Scientist: A tryptophan on a loop stands out in this site on the DUF488 domain-containing protein from Nitrospirota. We begin with a 72-residue minibinder.

The target: MRLITRSFDNIPPEDQGYTVYAISTTKPQRYRDVTILWLFVPTYDAQIEYNKTKDSNKLNERMITILKHRASAIEDWVKSNSNAKICLVCWENLASCHRKLVADAIREAGEKAGVSVIVDIG

The starting binder: NEKEMLKSIDKLGEKMFEVPYSENPEEDAKKLKELGIDLEVKEAMGKYPKKAKKYFKKQGKSFEEIIEKLLQ

The two are predicted to dock like this:
């Protein structure tokens, strides 16, 4: 598996062969057809709390807990995509730490599953 | 039209992930059924079955297991 993470402004050209998923609840209009991969989106209550407090450290703590809860589902997803090239995309300002946390969870799941995961966090 | 279909599928995905994810798809499906989400899944499956199935598959195997239990 080859995994990259990017902002919506830095999605690689289509000819590079990445399957693109959004990991945010919203998308720019030009990318409305990009599928949201809800497995890696923060829960609704975590998003509301962040919108209220603007506390990115607290959102990261919540996201670590969320990803641990989803660990078995993430491992199954990694097994199903073991030969895929995947780009996970979100907003530059809201998801910079979130993208890194998701990439780390996927790498850990790959190690547990015996799946090679090459990660490029952007 | 296709635009409305994509919005409906994304909204369904959002609602399904309002429920805390667990390691037990039967328990997750019961919680989603209590919220009436089984009816929305059945509607999506009736209106655009190929796209709904493709969308569920993209979300992962654990998500598909929850859908299967939800539709029982």
């Amino acid at each position: 598996m080859r995994l990259i993470t990017r902002s919506f402004d830095n999605i690689p050209p289509e000819d590079q062969g990445y399957t693109v998923y959004a990991i945010s609840t919203t998308k720019p209009q030009r990318y409305r057809d990009v599928t949201i991969l809800w497995l890696f989106v923060p829960t609704y209550d975590a998003q509301i709390e962040y919108n209220k407090t603007k506390d990115s450290n607290k959102l990261n703590e919540r996201m670590i807990t969320i990803l641990k809860h989803r660990a078995s589902a993430i491992e199954d997803w990694v097994k199903s995509n073991s030969n895929a090239k995947i780009c996970l995309v979100c907003w530059e300002n809201l998801a910079s730490c979130h993208r890194k946390l998701v990439a780390d969870a996927i790498r850990e799941a790959g190690e547990k599953a015996g799946v090679s995961v090459i990660v490029d966090i952007g | 039209n296709e635009k409305e279909m994509l919005k409906s599928i994304d909204k369904l995905g959002e609602k399904m992930f309002e429920v805390p994810y667990s390691e037990n798809p039967e328990e997750d499906a019961k919680k989603l059924k209590e919220l009436g989400i089984d009816l929305e899944v059945k509607e999506a499956m009736g209106k655009y079955p190929k796209k709904a199935k493709k969308y569920f598959k993209k979300q992962g195997k654990s998500f598909e297991e929850i859908i299967e239990k939800l539709l029982q």

Colleague: That tryptophan is the target's W38, and the binder's E14, F17, Y55 and Q59 all meet it. Every structure and binding outcome here is computed rather than measured.

Scientist: The first round changes the binder's D to K at position 10, Y to R at 21 and E to L at 23. Does it hold the target more tightly?

Colleague: Seemingly not; its predicted grip loosens. No reliable pose emerges. Originally, D10 in helix 1 forms a salt bridge with the target's K27, and the binder's loop residue Y21 rests on the target's L39, R70 and A73. Positive charges plausibly suit neither spot.

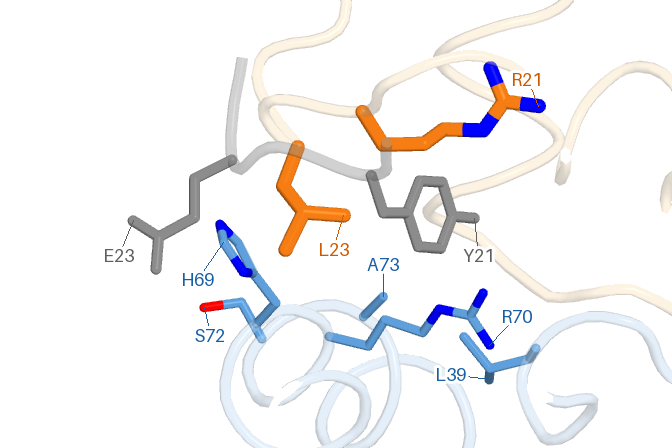
Y to R at 21 and E to L at 23, overlaid on the earlier pose near target L39, R70 and A73, with old side chains gray, new ones orange and target residues blue. The close-ups each come from a single predicted structure, whose polar contacts are dashed; the text goes by what most predictions agree on, which may be fewer bonds.

Scientist: Do D to Q at position 10 and K to P at 58 make a stronger or weaker candidate?

Colleague: Weaker, the prediction suggests. Its placement is uncertain. Glutamine lacks the charge to pair with the target's K27, and proline may distort helix 4, where K58 lay against the target's Y21 and T35.

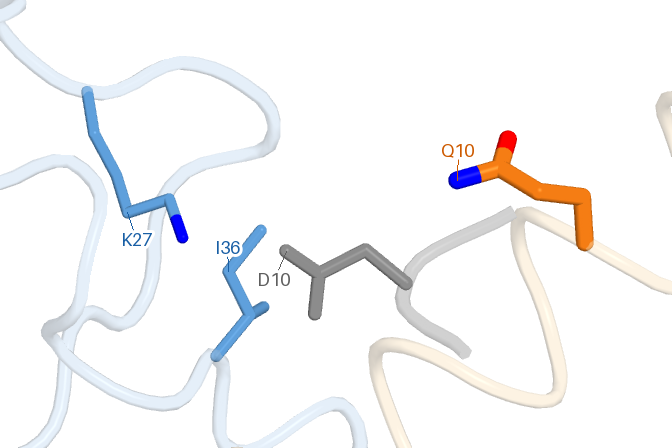
D to Q at 10, overlaid on the earlier pose beside target K27 and I36.

Scientist: Is the interaction likely to be reinforced by E to R at position 14 and F to M at 17?

Colleague: Yes, likely reinforced in the model, so both carry forward. These helix 1 positions still lean on the target's W38, though M17 drops phenylalanine's contact with the target's L39. Arginine and flexible methionine can both suit an aromatic face, but neither gets sole credit.

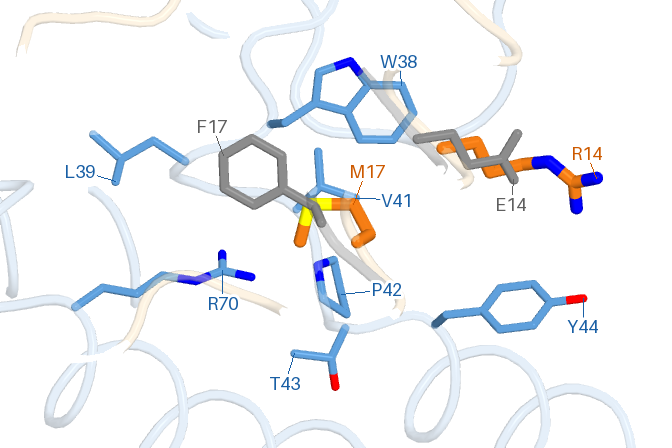
E to R at 14 and F to M at 17, around target W38 and L39.

Scientist: Do G to I at position 13 and Y to D at 21 sacrifice binding strength?

Colleague: Yes, a great deal of predicted strength. The model cannot settle on a pose. G13 grazed the target's W38, so isoleucine may crowd it, while aspartate is too short and polar to cover the target's L39 as tyrosine did.

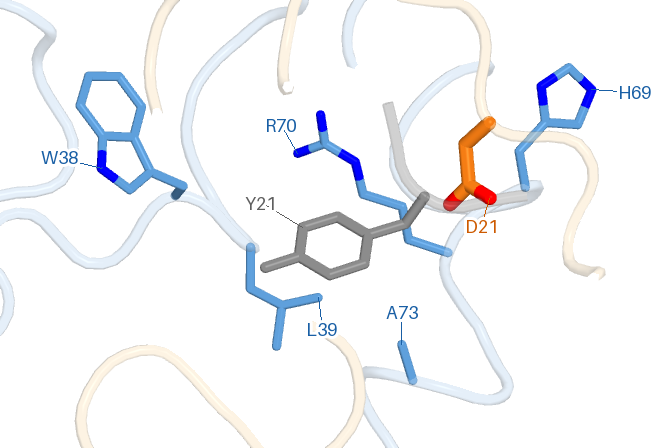
Y to D at 21, overlaid on the earlier pose near target L39 and R70.

Scientist: With Y to T at position 21 and K to R at 58, is the hold tighter?

Colleague: Seemingly not; the modelled grip slackens. R58 hydrogen-bonds to the target's T35 and lies against its Y21. But the binder's T21 only brushes the target's H69, giving up its L39 and R70, which probably costs more.

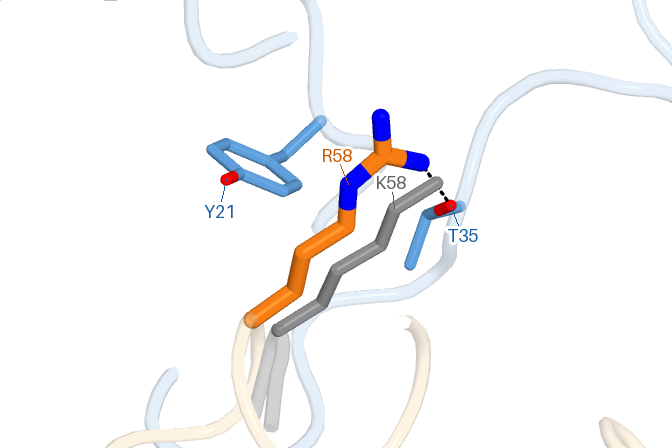
K to R at 58, beside target Y21 and T35.

Scientist: Stronger or weaker with K to T at position 58 and S to F at 62?

Colleague: Neither; they are predicted to be about equivalent, so we keep the best design so far. T58 trades the target's T35 for its Y21. F62, in helix 5, reaches the target's L39, but the binder's Y21 loses that contact, so the gain may cancel.

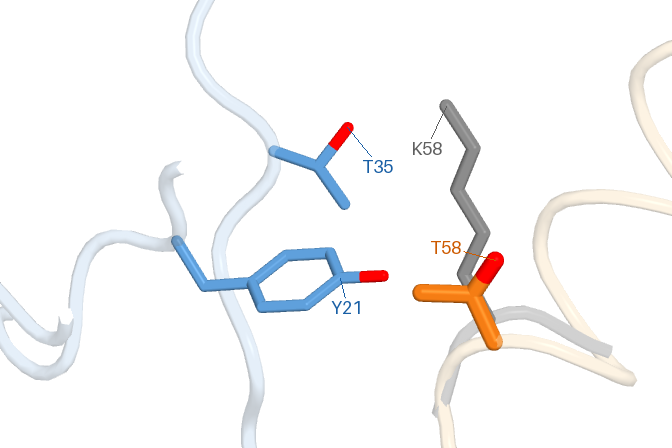
K to T at 58, beside target Y21 and T35.

Scientist: Would D to N at position 10 and Y to W at 55 reinforce the interaction?

Colleague: No, the model suggests they undermine it. Neutral N10 loses the salt bridge to the target's K27. W55, in helix 4, touches the target's W38 but lacks tyrosine's hydrogen bond to it and its contact with the target's T35. Either loss could matter.

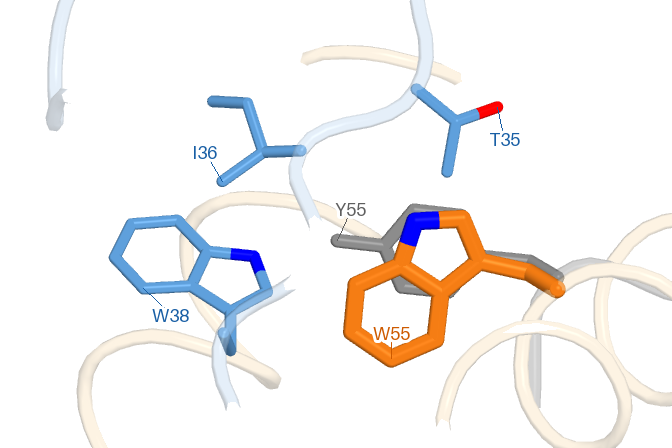
Y to W at 55, near target T35 and W38.

Scientist: Is strength sacrificed by L to E at position 6, Y to D at 21 and S to D at 62?

Colleague: Yes, heavily, by prediction. There is no dependable pose to inspect. The binder loses its loop tyrosine, and the other new acids could fall near the target's acidic D33 and D76.

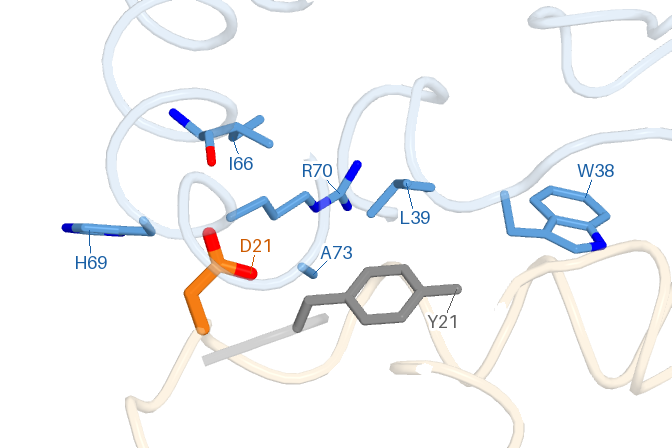
Y to D at 21, overlaid on the earlier pose near target L39, R70 and A73.

Scientist: Do K to E at position 3 and S to D at 62 tighten the hold?

Colleague: Seemingly yes, in the model, and both join the best design so far. K3, in helix 1, sat near the target's like-charged R32; E3 removes that repulsion and hydrogen-bonds to the target's Q29. The binder's D62 lies awkwardly close to the target's acidic D76, though the binder's K61 now touches D76 too and may compensate.

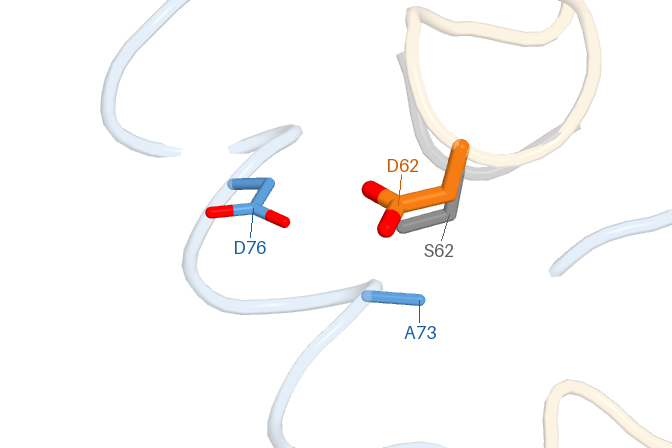
S to D at 62, beside target A73 and D76.

Scientist: Do P to V at position 20, A to L at 44 and K to Q at 58 give a stronger or weaker candidate?

Colleague: Much stronger, it seems from the prediction, and all are kept. Q58 stays against the target's Y21, and its amide hydrogen-bonds to the target's T35. V20 and L44 make no lasting target contact, and proline's backbone hydrogen bond to the target's H69 goes. Elsewhere, the binder's L6, M17 and E18 gain contacts with the target's R32, R70 and T43 respectively, and the repulsion at binder D62 disappears. The binder may sit differently, but the responsible mutation is unclear.

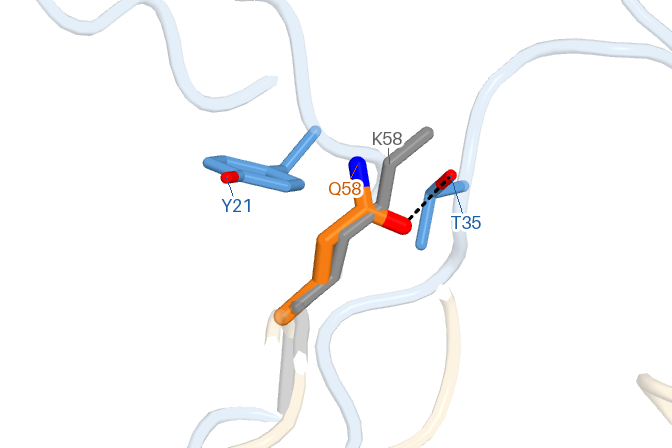
K to Q at 58, beside target Y21 and T35.

Scientist: Are L to E at position 6 and Y to D at 21 likely to reinforce binding?

Colleague: No, they are expected to undermine it badly. E6 gains a salt bridge with the target's R32, albeit beside its acidic D33. D21 keeps none of tyrosine's packing, nor its hydrogen bonds to the backbone of the target's L39 and to its H69.

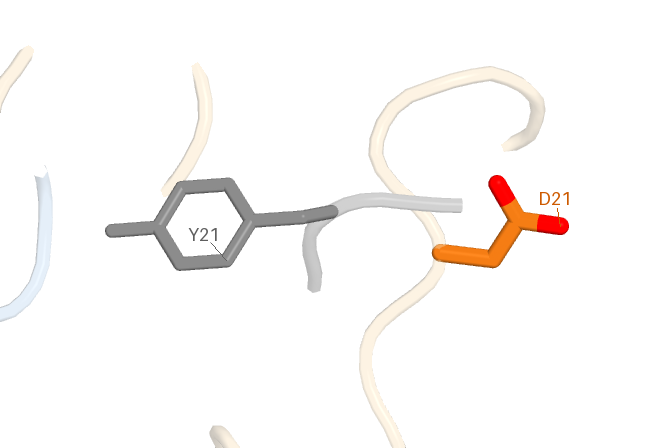
Y to D at 21, with the old binder overlaid on the new pose and no target residue near enough to draw.

Scientist: Do D to K at position 10, R to F at 14 and K to G at 61 cost strength?

Colleague: Yes, predicted strength drops sharply. The pose is unreliable, but K10 would presumably repel the target's K27. Phenylalanine replaces an arginine nestled against the target's W38 and Y44, and glycine may loosen helix 5.

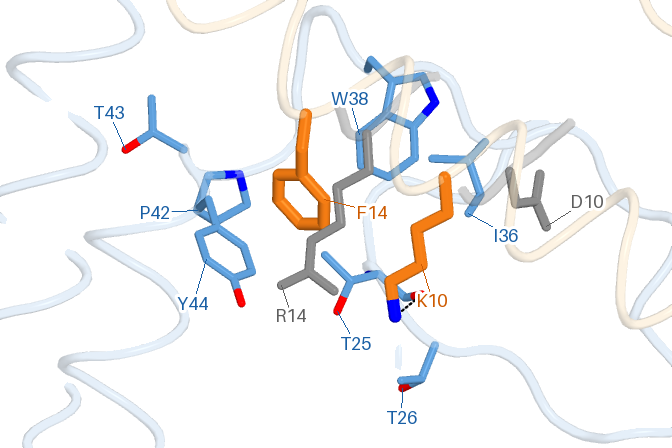
D to K at 10 and R to F at 14, near target I36, W38 and Y44.

Scientist: Is the grip tighter with L to I at position 12 and Y to D at 21?

Colleague: Seemingly not; it is modelled as far looser. Position 12 has no stable target contact either way. D21 abandons tyrosine's patch and ends up near the target's D45, acid against acid.

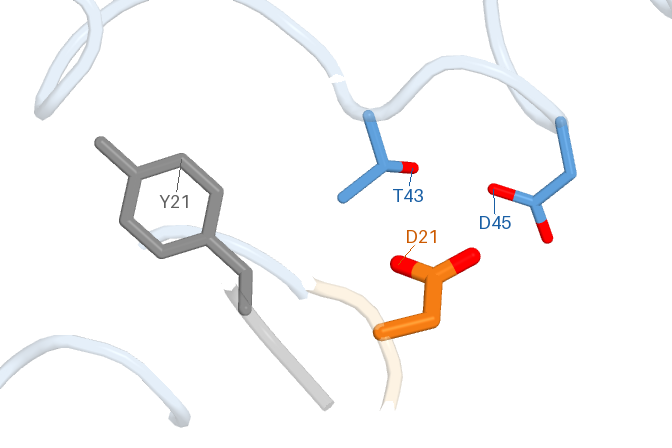
Y to D at 21 near target T43 and D45, with the old binder overlaid on the new pose.

Scientist: Stronger or weaker with E to M at position 3, D to K at 10 and Q to R at 58?

Colleague: Far weaker, going by the prediction. No trustworthy pose appears. E3 only skimmed the target's Q29, and arginine at 58 bonded to the target's T35 earlier, so I suspect the charge reversal facing the target's K27.

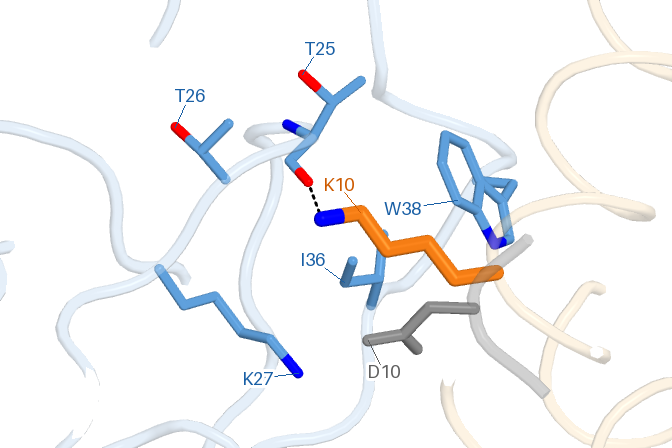
D to K at 10, near target K27 and I36.

Scientist: Might Y to D at position 21 and M to L at 45 reinforce the interaction?

Colleague: No, the model has it severely undermined. Position 45, in helix 3, stays off the interface. D21 finds no steady partner, and the binder's L6, D10 and R14 each shed a contact, suggesting the tyrosine also positions helix 1.

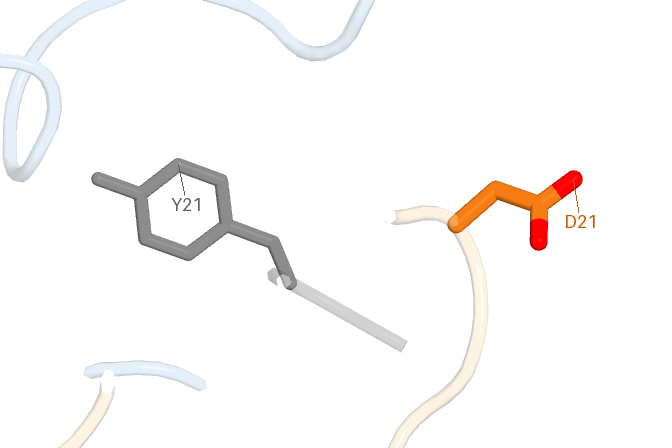
Y to D at 21, with the old binder overlaid on the new pose and no target residue within drawing range.

Scientist: Do Y to D at position 21 and L to K at 39 give up strength?

Colleague: Yes, the computed loss is large. The binder's position 39 has no consistent target contact before or after. D21 retains only its backbone hydrogen bond to the target's H69, and the binder's M17 and E18 slip off the target's T43.

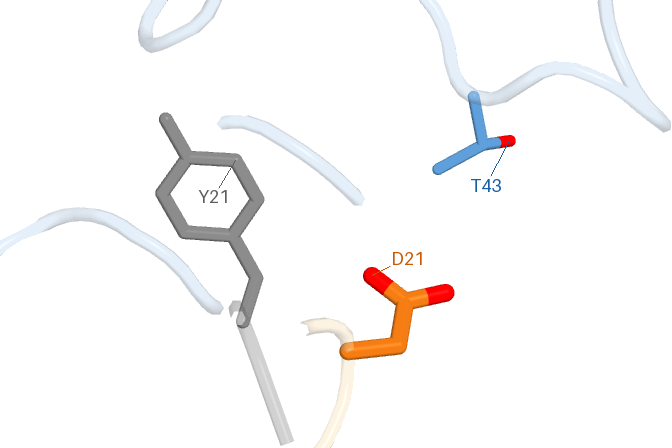
Y to D at 21 near target T43, with the old binder overlaid on the new pose.

Scientist: Which design comes out best overall?

Colleague: The one from round ten, predicted to bind far better than the start: NEEEMLKSIDKLGRKMMEVVYSENPEEDAKKLKELGIDLEVKELMGKYPKKAKKYFKQQGKDFEEIIEKLLQ

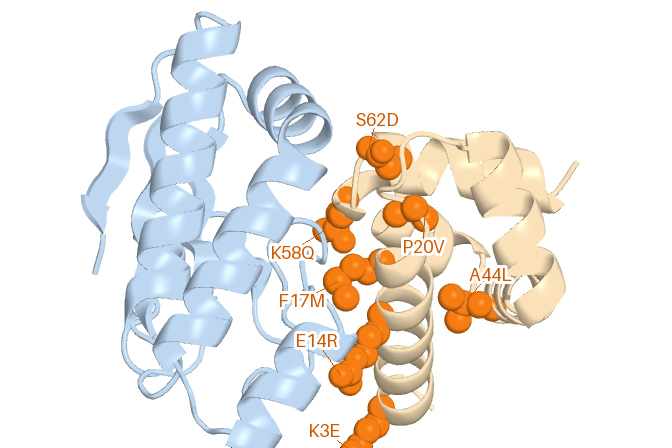
The final complex, with the target pale blue, the binder pale orange and mutated side chains as orange spheres.

Scientist: So what does this target want?

Colleague: The predictions favor tyrosine at binder position 21, covering the target's L39, R70 and A73, and aspartate at 10, paired with the target's K27. Every variant replacing either fares worse, although neither is ever changed alone.

They also favor enclosing the target's W38 with the binder's long R14 and M17, aromatic F63, and hydrogen-bonding Y55 and Q59. At the edges, the best design offers a neutral amide at 58 for the target's T35, glutamate at 18 for the backbone of its Y44, and leucine at 6 beside its R32.

The model argues against short polar side chains at 21, against removing or reversing the charge at 10, and, more tentatively, against lysine at 3 near the target's R32.